# Mutating a minibinder against an archaeal exosome protein

The target is an exosome protein from a Nitrososphaeria archaeon, possibly a single domain of it. The starting design is a 64-residue minibinder.

Target sequence: MLIPSLLYVLLDMRVDKMFIQVLCHATEDEDKVMKAVENVVGLDRMSRMRIISQVLKGYYGDPVTMIRFEVLDPETSTQIIREVFSKLSEYEKHDIAENCIERGRHGGRIYIRLDKQAAYNRILRLSDKDPIRIEVSVRGDIDKLIDILNIQGGGDTM

Starting design: MKYIVMFFYNEEGLKELKKQYKKLKKLYEKGIYKEDNSEEGKKLMKKQLEVMKKHIKRIEKILQ

This is the structural model for those sequences.
Amino acid sequence: MLIPSLLYVLLDMRVDKMFIQVLCHATEDEDKVMKAVENVVGLDRMSRMRIISQVLKGYYGDPVTMIRFEVLDPETSTQIIREVFSKLSEYEKHDIAENCIERGRHGGRIYIRLDKQAAYNRILRLSDKDPIRIEVSVRGDIDKLIDILNIQGGGDTM
Amino acid sequence: MKYIVMFFYNEEGLKELKKQYKKLKKLYEKGIYKEDNSEEGKKLMKKQLEVMKKHIKRIEKILQ
Repeated sequence: MLIPSLLYVLLDMRVDKMFIQVLCHATEDEDKVMKAVENVVGLDRMSRMRIISQVLKGYYGDPVTMIRFEVLDPETSTQIIREVFSKLSEYEKHDIAENCIERGRHGGRIYIRLDKQAAYNRILRLSDKDPIRIEVSVRGDIDKLIDILNIQGGGDTM
Repeated sequence: MKYIVMFFYNEEGLKELKKQYKKLKKLYEKGIYKEDNSEEGKKLMKKQLEVMKKHIKRIEKILQ
């Protein structure tokens, strides 16, 4: 229980958990797909995730590997979403706030879809085409969490 | 269809993944496939073994 987790409890909101999902198509290099996710989350954090790898029948019958990462530690989930938001443009953060939030009675979900190829090159960019899909479950005031994530702290906004 | 493998990308996960890999590989070599022993099930099972082997190799490199 570190200071970030305690702070969110005191603000009556918290990141609950995070799921990351990506497809590796038959024509793609799995090592590159894994590297793209590693660049988003950090290798150290990836080692603390539960990974689910499932081979599915693709649309044309070719095998497609679905790789899902379960981030069950709220502190790790919080660190990842903060870093992702810090590396997105103001336009992209606004797009997430307007179009990528599913609100519920006691919290909600934030959906972030990142370009797989850009991530491989260490660039975070939103994309709906075959993305790295991040789903963040939030308990409590999700709008307050979004406001906090959008606060300009430095770094990429200069 | 349930060719699902769960593991951590660390030393414990490597050990578990190797155990699951050996188990699945044995079934594949015996010709025991899911999906009513179909050609589709064989193809998906073969791919799952390839994917598991790649994960094993990647984790071994990281832990080196």

Every structure and binding outcome here comes from computation, and nothing is measured.

The binder's first strand pairs with an exposed target strand, with backbone hydrogen bonds from binder V5 to target S53 and from binder F7 to target I51. In the following loop, binder F8 rests on target M49 and R50, and binder Y9 on target M34, M46 and I51. The binder's second helix lies across the target's sheet and a neighboring helix, with salt bridges from binder E40 to target K57 and from binder R58 to target E38.

Each step mutates the working design, the best so far, and is compared with it.

## Step 1: Position 10

Given N to Q at position 10, the model expects diminished binding, so N10 stays. This loop residue touches target S47 and hydrogen bonds to its backbone, whereas the variant has no reliable pose. Glutamine carries the same amide one carbon farther out, which may be too long for this spot.

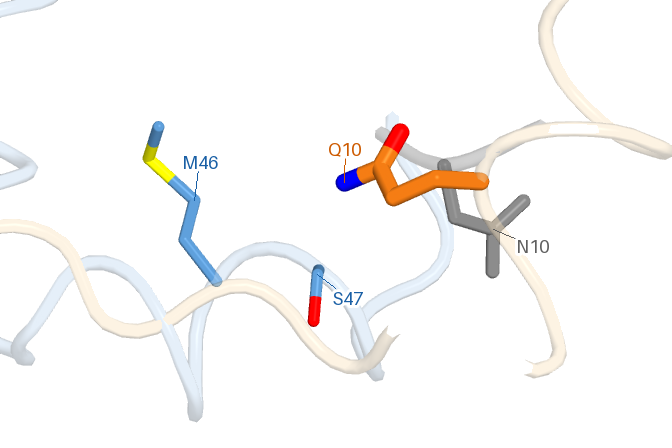
N to Q at position 10, overlaid on the earlier pose near target M46 and S47, with the old side chain gray, the new one orange and target residues blue. Here and below, any dashes link polar atoms that lie close in one sampled model; the discussion ignores those that don't recur across predictions.

## Step 2: Position 34

The binder carrying K to P at position 34 shows a predicted gain in affinity and becomes the working design. Neither residue makes lasting contact with the target from this loop, although binder I4 now also reaches target I52. Proline restricts the backbone and may steady the binder's fold, but the contacts alone do not explain the gain.

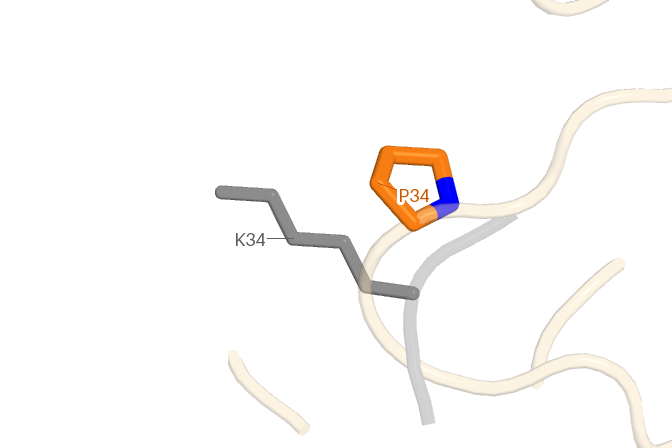
K to P at position 34, with no target residue near enough to draw.

## Step 3: Positions 44 and 51

With L to Q at position 44 and V to R at position 51, the variant is probably a much weaker binder, and it is dropped. In the second helix, binder L44 lies against target V55, K57 and P63, and binder V51 against target E30 and T65. The variant cannot be placed with confidence. Either a polar amide at 44 or a long, charged side chain at 51 could disturb the helix's close fit.

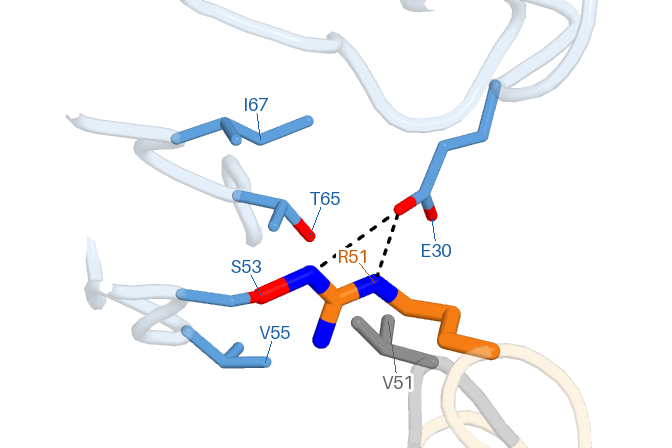
V to R at position 51, with target E30, S53, V55, T65 and I67.

## Step 4: Positions 3 and 4

Given Y to F at position 3 and I to V at position 4, the model expects greatly diminished binding, and neither is kept. In the first strand, binder Y3 shares a backbone hydrogen bond with target V55, while binder I4 touches target I52 and Q54. The variant's pose is uncertain. Phenylalanine retains the backbone groups but lacks the hydroxyl, and valine has less reach; either loss could matter.

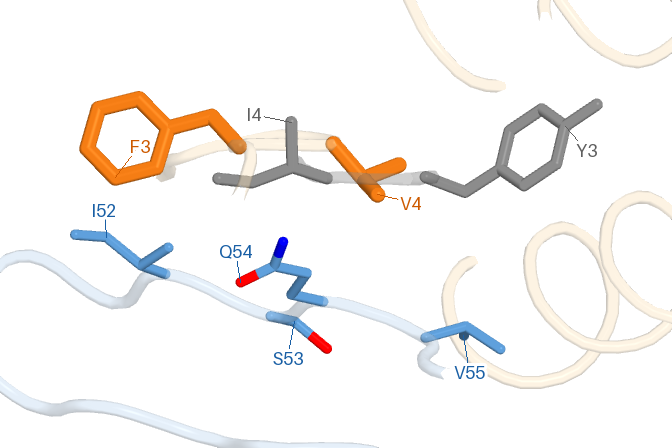
Y to F at position 3 and I to V at position 4, overlaid on the earlier pose beside target I52, S53, Q54 and V55.

## Step 5: Positions 4 and 55

The binder carrying I to E at position 4 and H to Y at position 55 shows a large predicted gain in affinity, and both carry forward. Binder E4 keeps contact with target Q54 but leaves I52. Binder H55 hydrogen bonds to target E30 and S53 and touches M34. Its replacement, Y55, gives up the E30 bond, keeps the other interactions and also packs against S53.

Elsewhere, binder Y9 gains a hydrogen bond to target E38, binder K47 a salt bridge to target E30, and binder Q48 a hydrogen bond to the target S53 backbone. Backbone bonds from binder Y3 to target V55 and binder Y9 to target M49 disappear, as does binder L44's packing on target V55. The larger ring may reseat the helix, but the two mutations' effects cannot be separated.

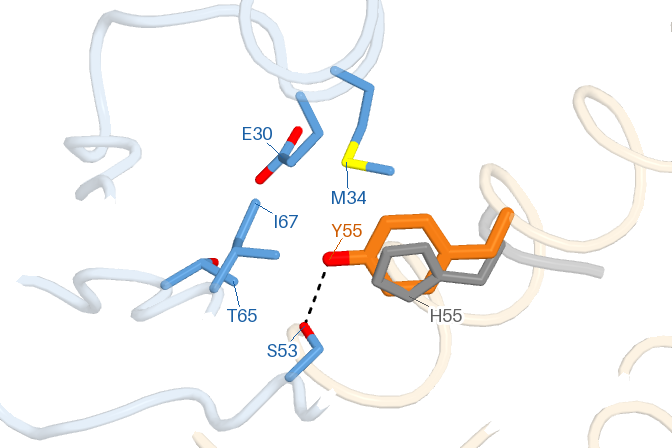
H to Y at position 55, with target E30, M34, S53, T65 and I67.

## Step 6: Positions 44 and 55

With L to K at position 44 and Y to H at position 55, the variant is probably far weaker, so the working design stands. Binder L44 only grazes target V55, L56, K57 and P63, while binder Y55 sits against target M34 and S53. No dependable pose emerges. Earlier designs dock with H55, which casts some suspicion on a lysine so near target K57, though losing tyrosine may also contribute.

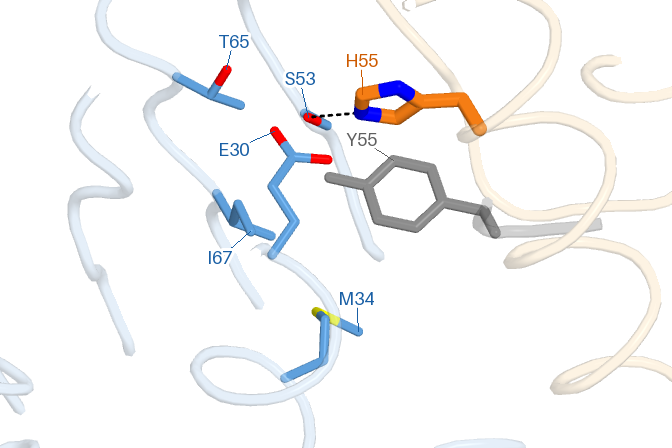
Y to H at position 55, with target E30, M34, S53, T65 and I67.

## Step 7: Positions 5 and 6

Given V to I at position 5 and M to I at position 6, the model expects diminished binding, and the pair is set aside. Both strand positions keep their partners: target S53 for position 5, and target R50 and I52 for position 6. Binder F8 picks up target L72, but binder Q48 loses hydrogen bonds to the backbone of target S53 and V55. Altered packing along the strand may shift the helix slightly.

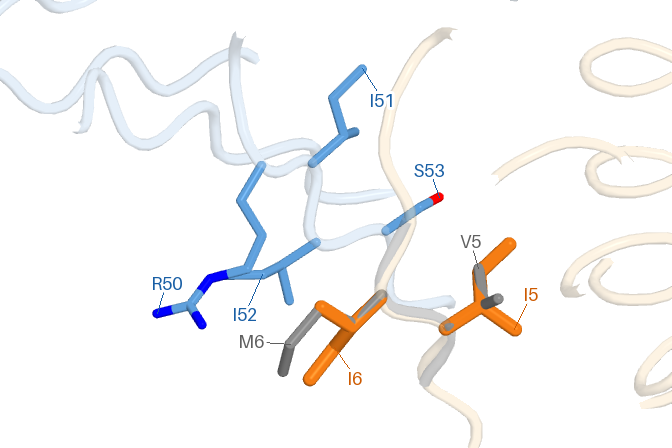
V to I at position 5 and M to I at position 6, with target R50, I51, I52 and S53.

## Step 8: Positions 2 and 8

The binder carrying K to E at position 2 and F to L at position 8 shows a predicted loss of affinity and is not retained. Position 2 stays clear of the target. Binder F8 covers target M49 and R50, whereas L8 reaches only R50. Binder N10 and Q48 also lose their hydrogen bonds to the target backbone, although binder Y3 and E4 regain target V55 and I52, respectively. Leucine may cover too little surface, but the charge reversal could also play a part.

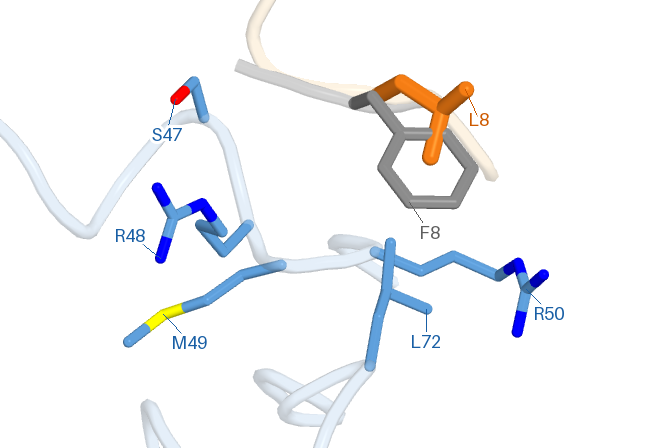
F to L at position 8, with target S47, R48, M49, R50 and L72.

## Step 9: Position 10

The variant with N to T at position 10 is probably the stronger binder and becomes the working design. Threonine still touches target S47 but lacks asparagine's hydrogen bond to its backbone. Binder F8 gains target L72, while binder R58 leaves target M34. Together with step 1, this suggests that a compact side chain matters more here than the hydrogen bond.

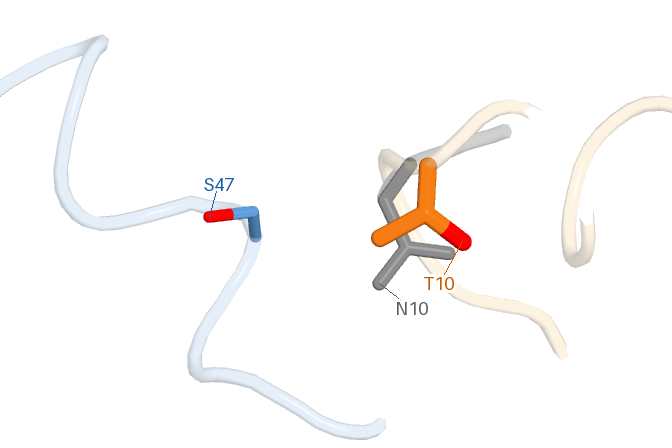
N to T at position 10, beside target S47.

## Step 10: Position 4

Given E to Q at position 4, the model expects essentially unaltered binding, so E4 stays. Glutamine keeps the contact with target Q54 and adds I52. The two side chains are similar in size, so the negative charge appears unnecessary.

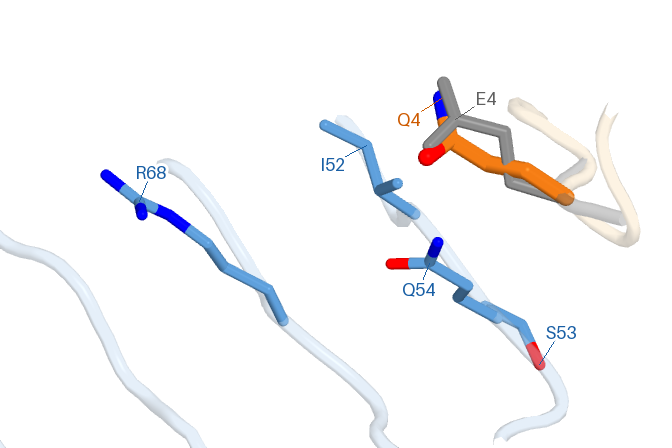
E to Q at position 4, with target I52, S53, Q54 and R68.

## Step 11: Position 4

The binder carrying E to S at position 4 shows a large predicted loss of affinity and is discarded. Binder E4 packs against target Q54, while the serine variant has no trustworthy pose. Serine is polar too, but is probably too short to lie across the target strand.

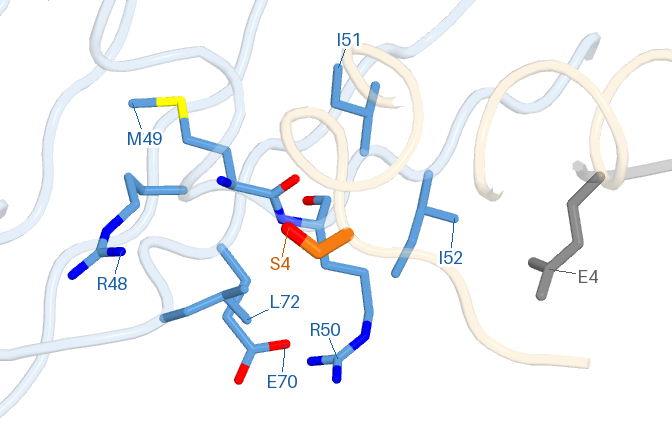
E to S at position 4, overlaid on the earlier pose, with target residues including R50, I51 and I52.

## Step 12: Positions 7 and 58

With F to H at position 7 and R to I at position 58, the variant is probably much weaker, and neither is kept. Binder F7 meets target I51 through both backbone pairing and packing. Binder R58 touches target K35 and forms a salt bridge with E38. The variant's placement is unclear. A more polar ring at 7 or the loss of charge at 58 could each be responsible.

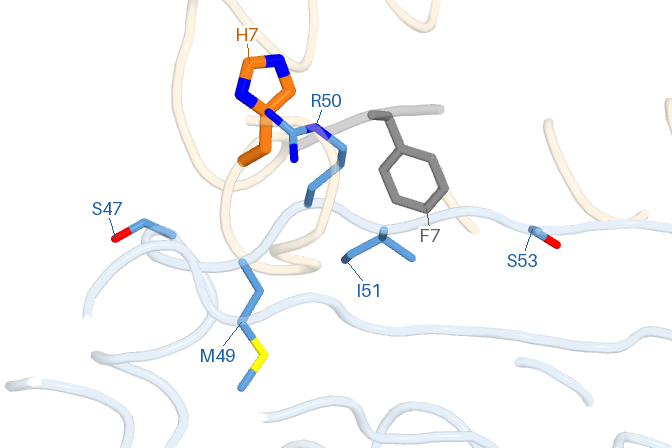
F to H at position 7, overlaid on the earlier pose near target M49, R50, I51 and S53.

## Step 13: Position 7

Given F to S at position 7, the model expects greatly diminished binding, so F7 remains. The variant does not dock convincingly. Serine could make the same backbone bond to target I51, which suggests that the ring itself matters, for covering I51 or supporting the binder's fold.

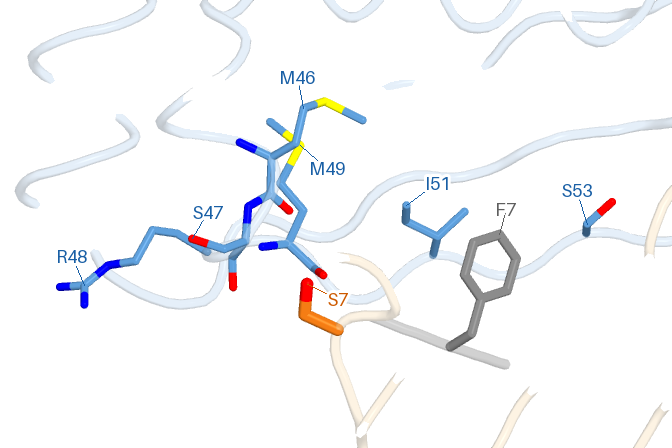
F to S at position 7, overlaid on the earlier pose near target M46, M49, I51 and S53.

## Step 14: Positions 44 and 55

The binder carrying L to Y at position 44 and Y to F at position 55 shows a large predicted loss of affinity and is dropped. Binder L44 rests on target K57 and P63, and binder Y55 contacts target M34 and hydrogen bonds to S53. The variant lacks a credible pose. Phenylalanine cannot make the side-chain hydrogen bond available to tyrosine or histidine, and a ring at 44 may crowd the target. Either could explain the result.

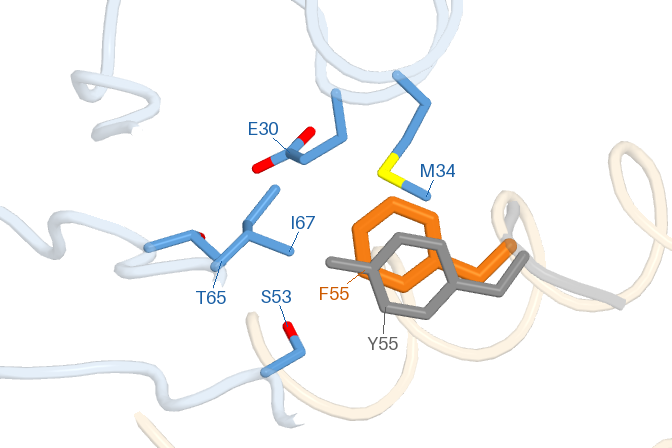
Y to F at position 55, overlaid on the earlier pose near target E30, M34, S53, T65 and I67.

## Step 15: Positions 40 and 48

With E to D at position 40 and Q to H at position 48, the variant is probably the stronger binder, and both enter the working design. Both lie in the second helix. Just before this change, binder E40 only packs against target K57, while D40 adds a salt bridge. Binder H48 touches target V55, as Q48 does. The shorter acid may position its charge better, though histidine could share the credit.

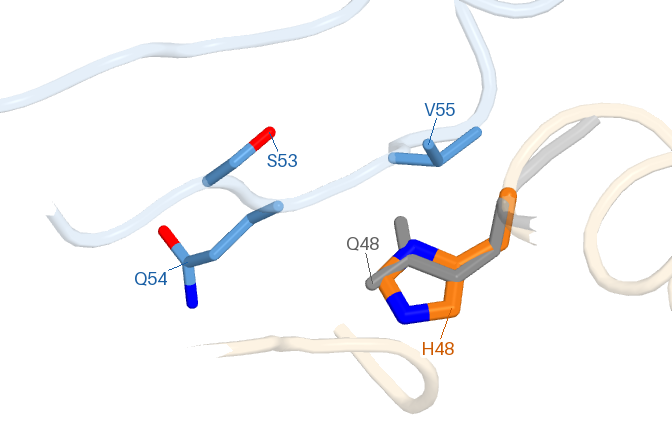
Q to H at position 48, with target S53, Q54 and V55.

## Step 16: Position 7

Given F to E at position 7, the model expects greatly diminished binding, and F7 again stays. No reliable pose is found. Glutamate would replace the ring against nonpolar target I51 with a charge that is costly to bury. As with serine, the likely problem is lost hydrophobic packing.

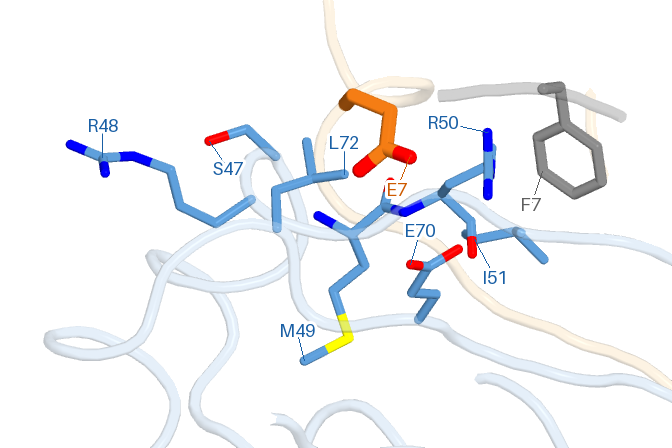
F to E at position 7, overlaid on the earlier pose near target M49, R50 and I51.

## Step 17: Positions 4 and 47

The binder carrying E to L at position 4 and K to R at position 47 shows about the same predicted affinity, so the working design is unchanged. Binder L4 packs on target I52 and Q54, as E4 now does, without its hydrogen bond to Q54. Binder R47 preserves lysine's salt bridge to target E30 and its packing on V55 and P63. Both swaps appear tolerated, unless their effects cancel.

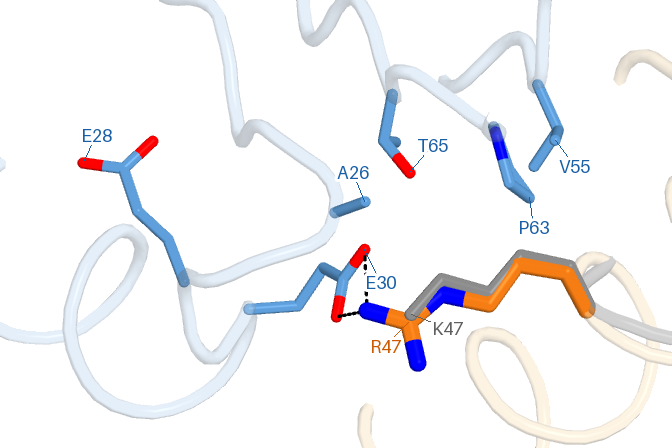
K to R at position 47, with target residues including E30, V55, P63 and T65.

## The final design

The best design comes from step 15. It has a confidently modelled interface and is predicted to bind far better than the start. It carries I to E at position 4, N to T at 10, K to P at 34, E to D at 40, Q to H at 48 and H to Y at 55.

Final design: MKYEVMFFYTEEGLKELKKQYKKLKKLYEKGIYPEDNSEDGKKLMKKHLEVMKKYIKRIEKILQ

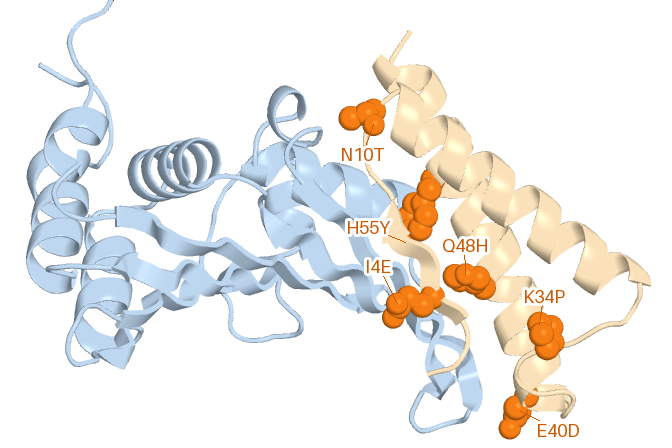
The final complex, with the target pale blue, the binder pale orange and side chains that differ from the start shown as orange spheres.

## What this target wants

The predictions favor a binder strand whose positions 3, 5 and 7 pair with the backbone of target V55, S53 and I51. Position 7 needs a large hydrophobic side chain, as phenylalanine provides. Position 4 needs enough length to lie against target Q54, with charge apparently optional. In the loops, the favored design has F8 over target M49, R50 and L72, Y9 against target M34, E38, M46 and I51, a compact T10 at target S47, and P34 away from the interface.

Along the helix, the predictions favor binder D40 at target K57, L44 near target P63, H48 on target V55, and a hydrogen-bonding Y55 against target M34 and S53. Positive side chains at binder 47, 54 and 58 meet target D29, E30 and E38. These helix preferences are less certain, since they rest on paired mutations or contacts alone.

The clearest things to avoid are serine or glutamate at binder position 7, serine at 4 and glutamine at 10. Replacing binder L44 also looks risky: every variant that does so is predicted to bind far worse, though each carries a second mutation.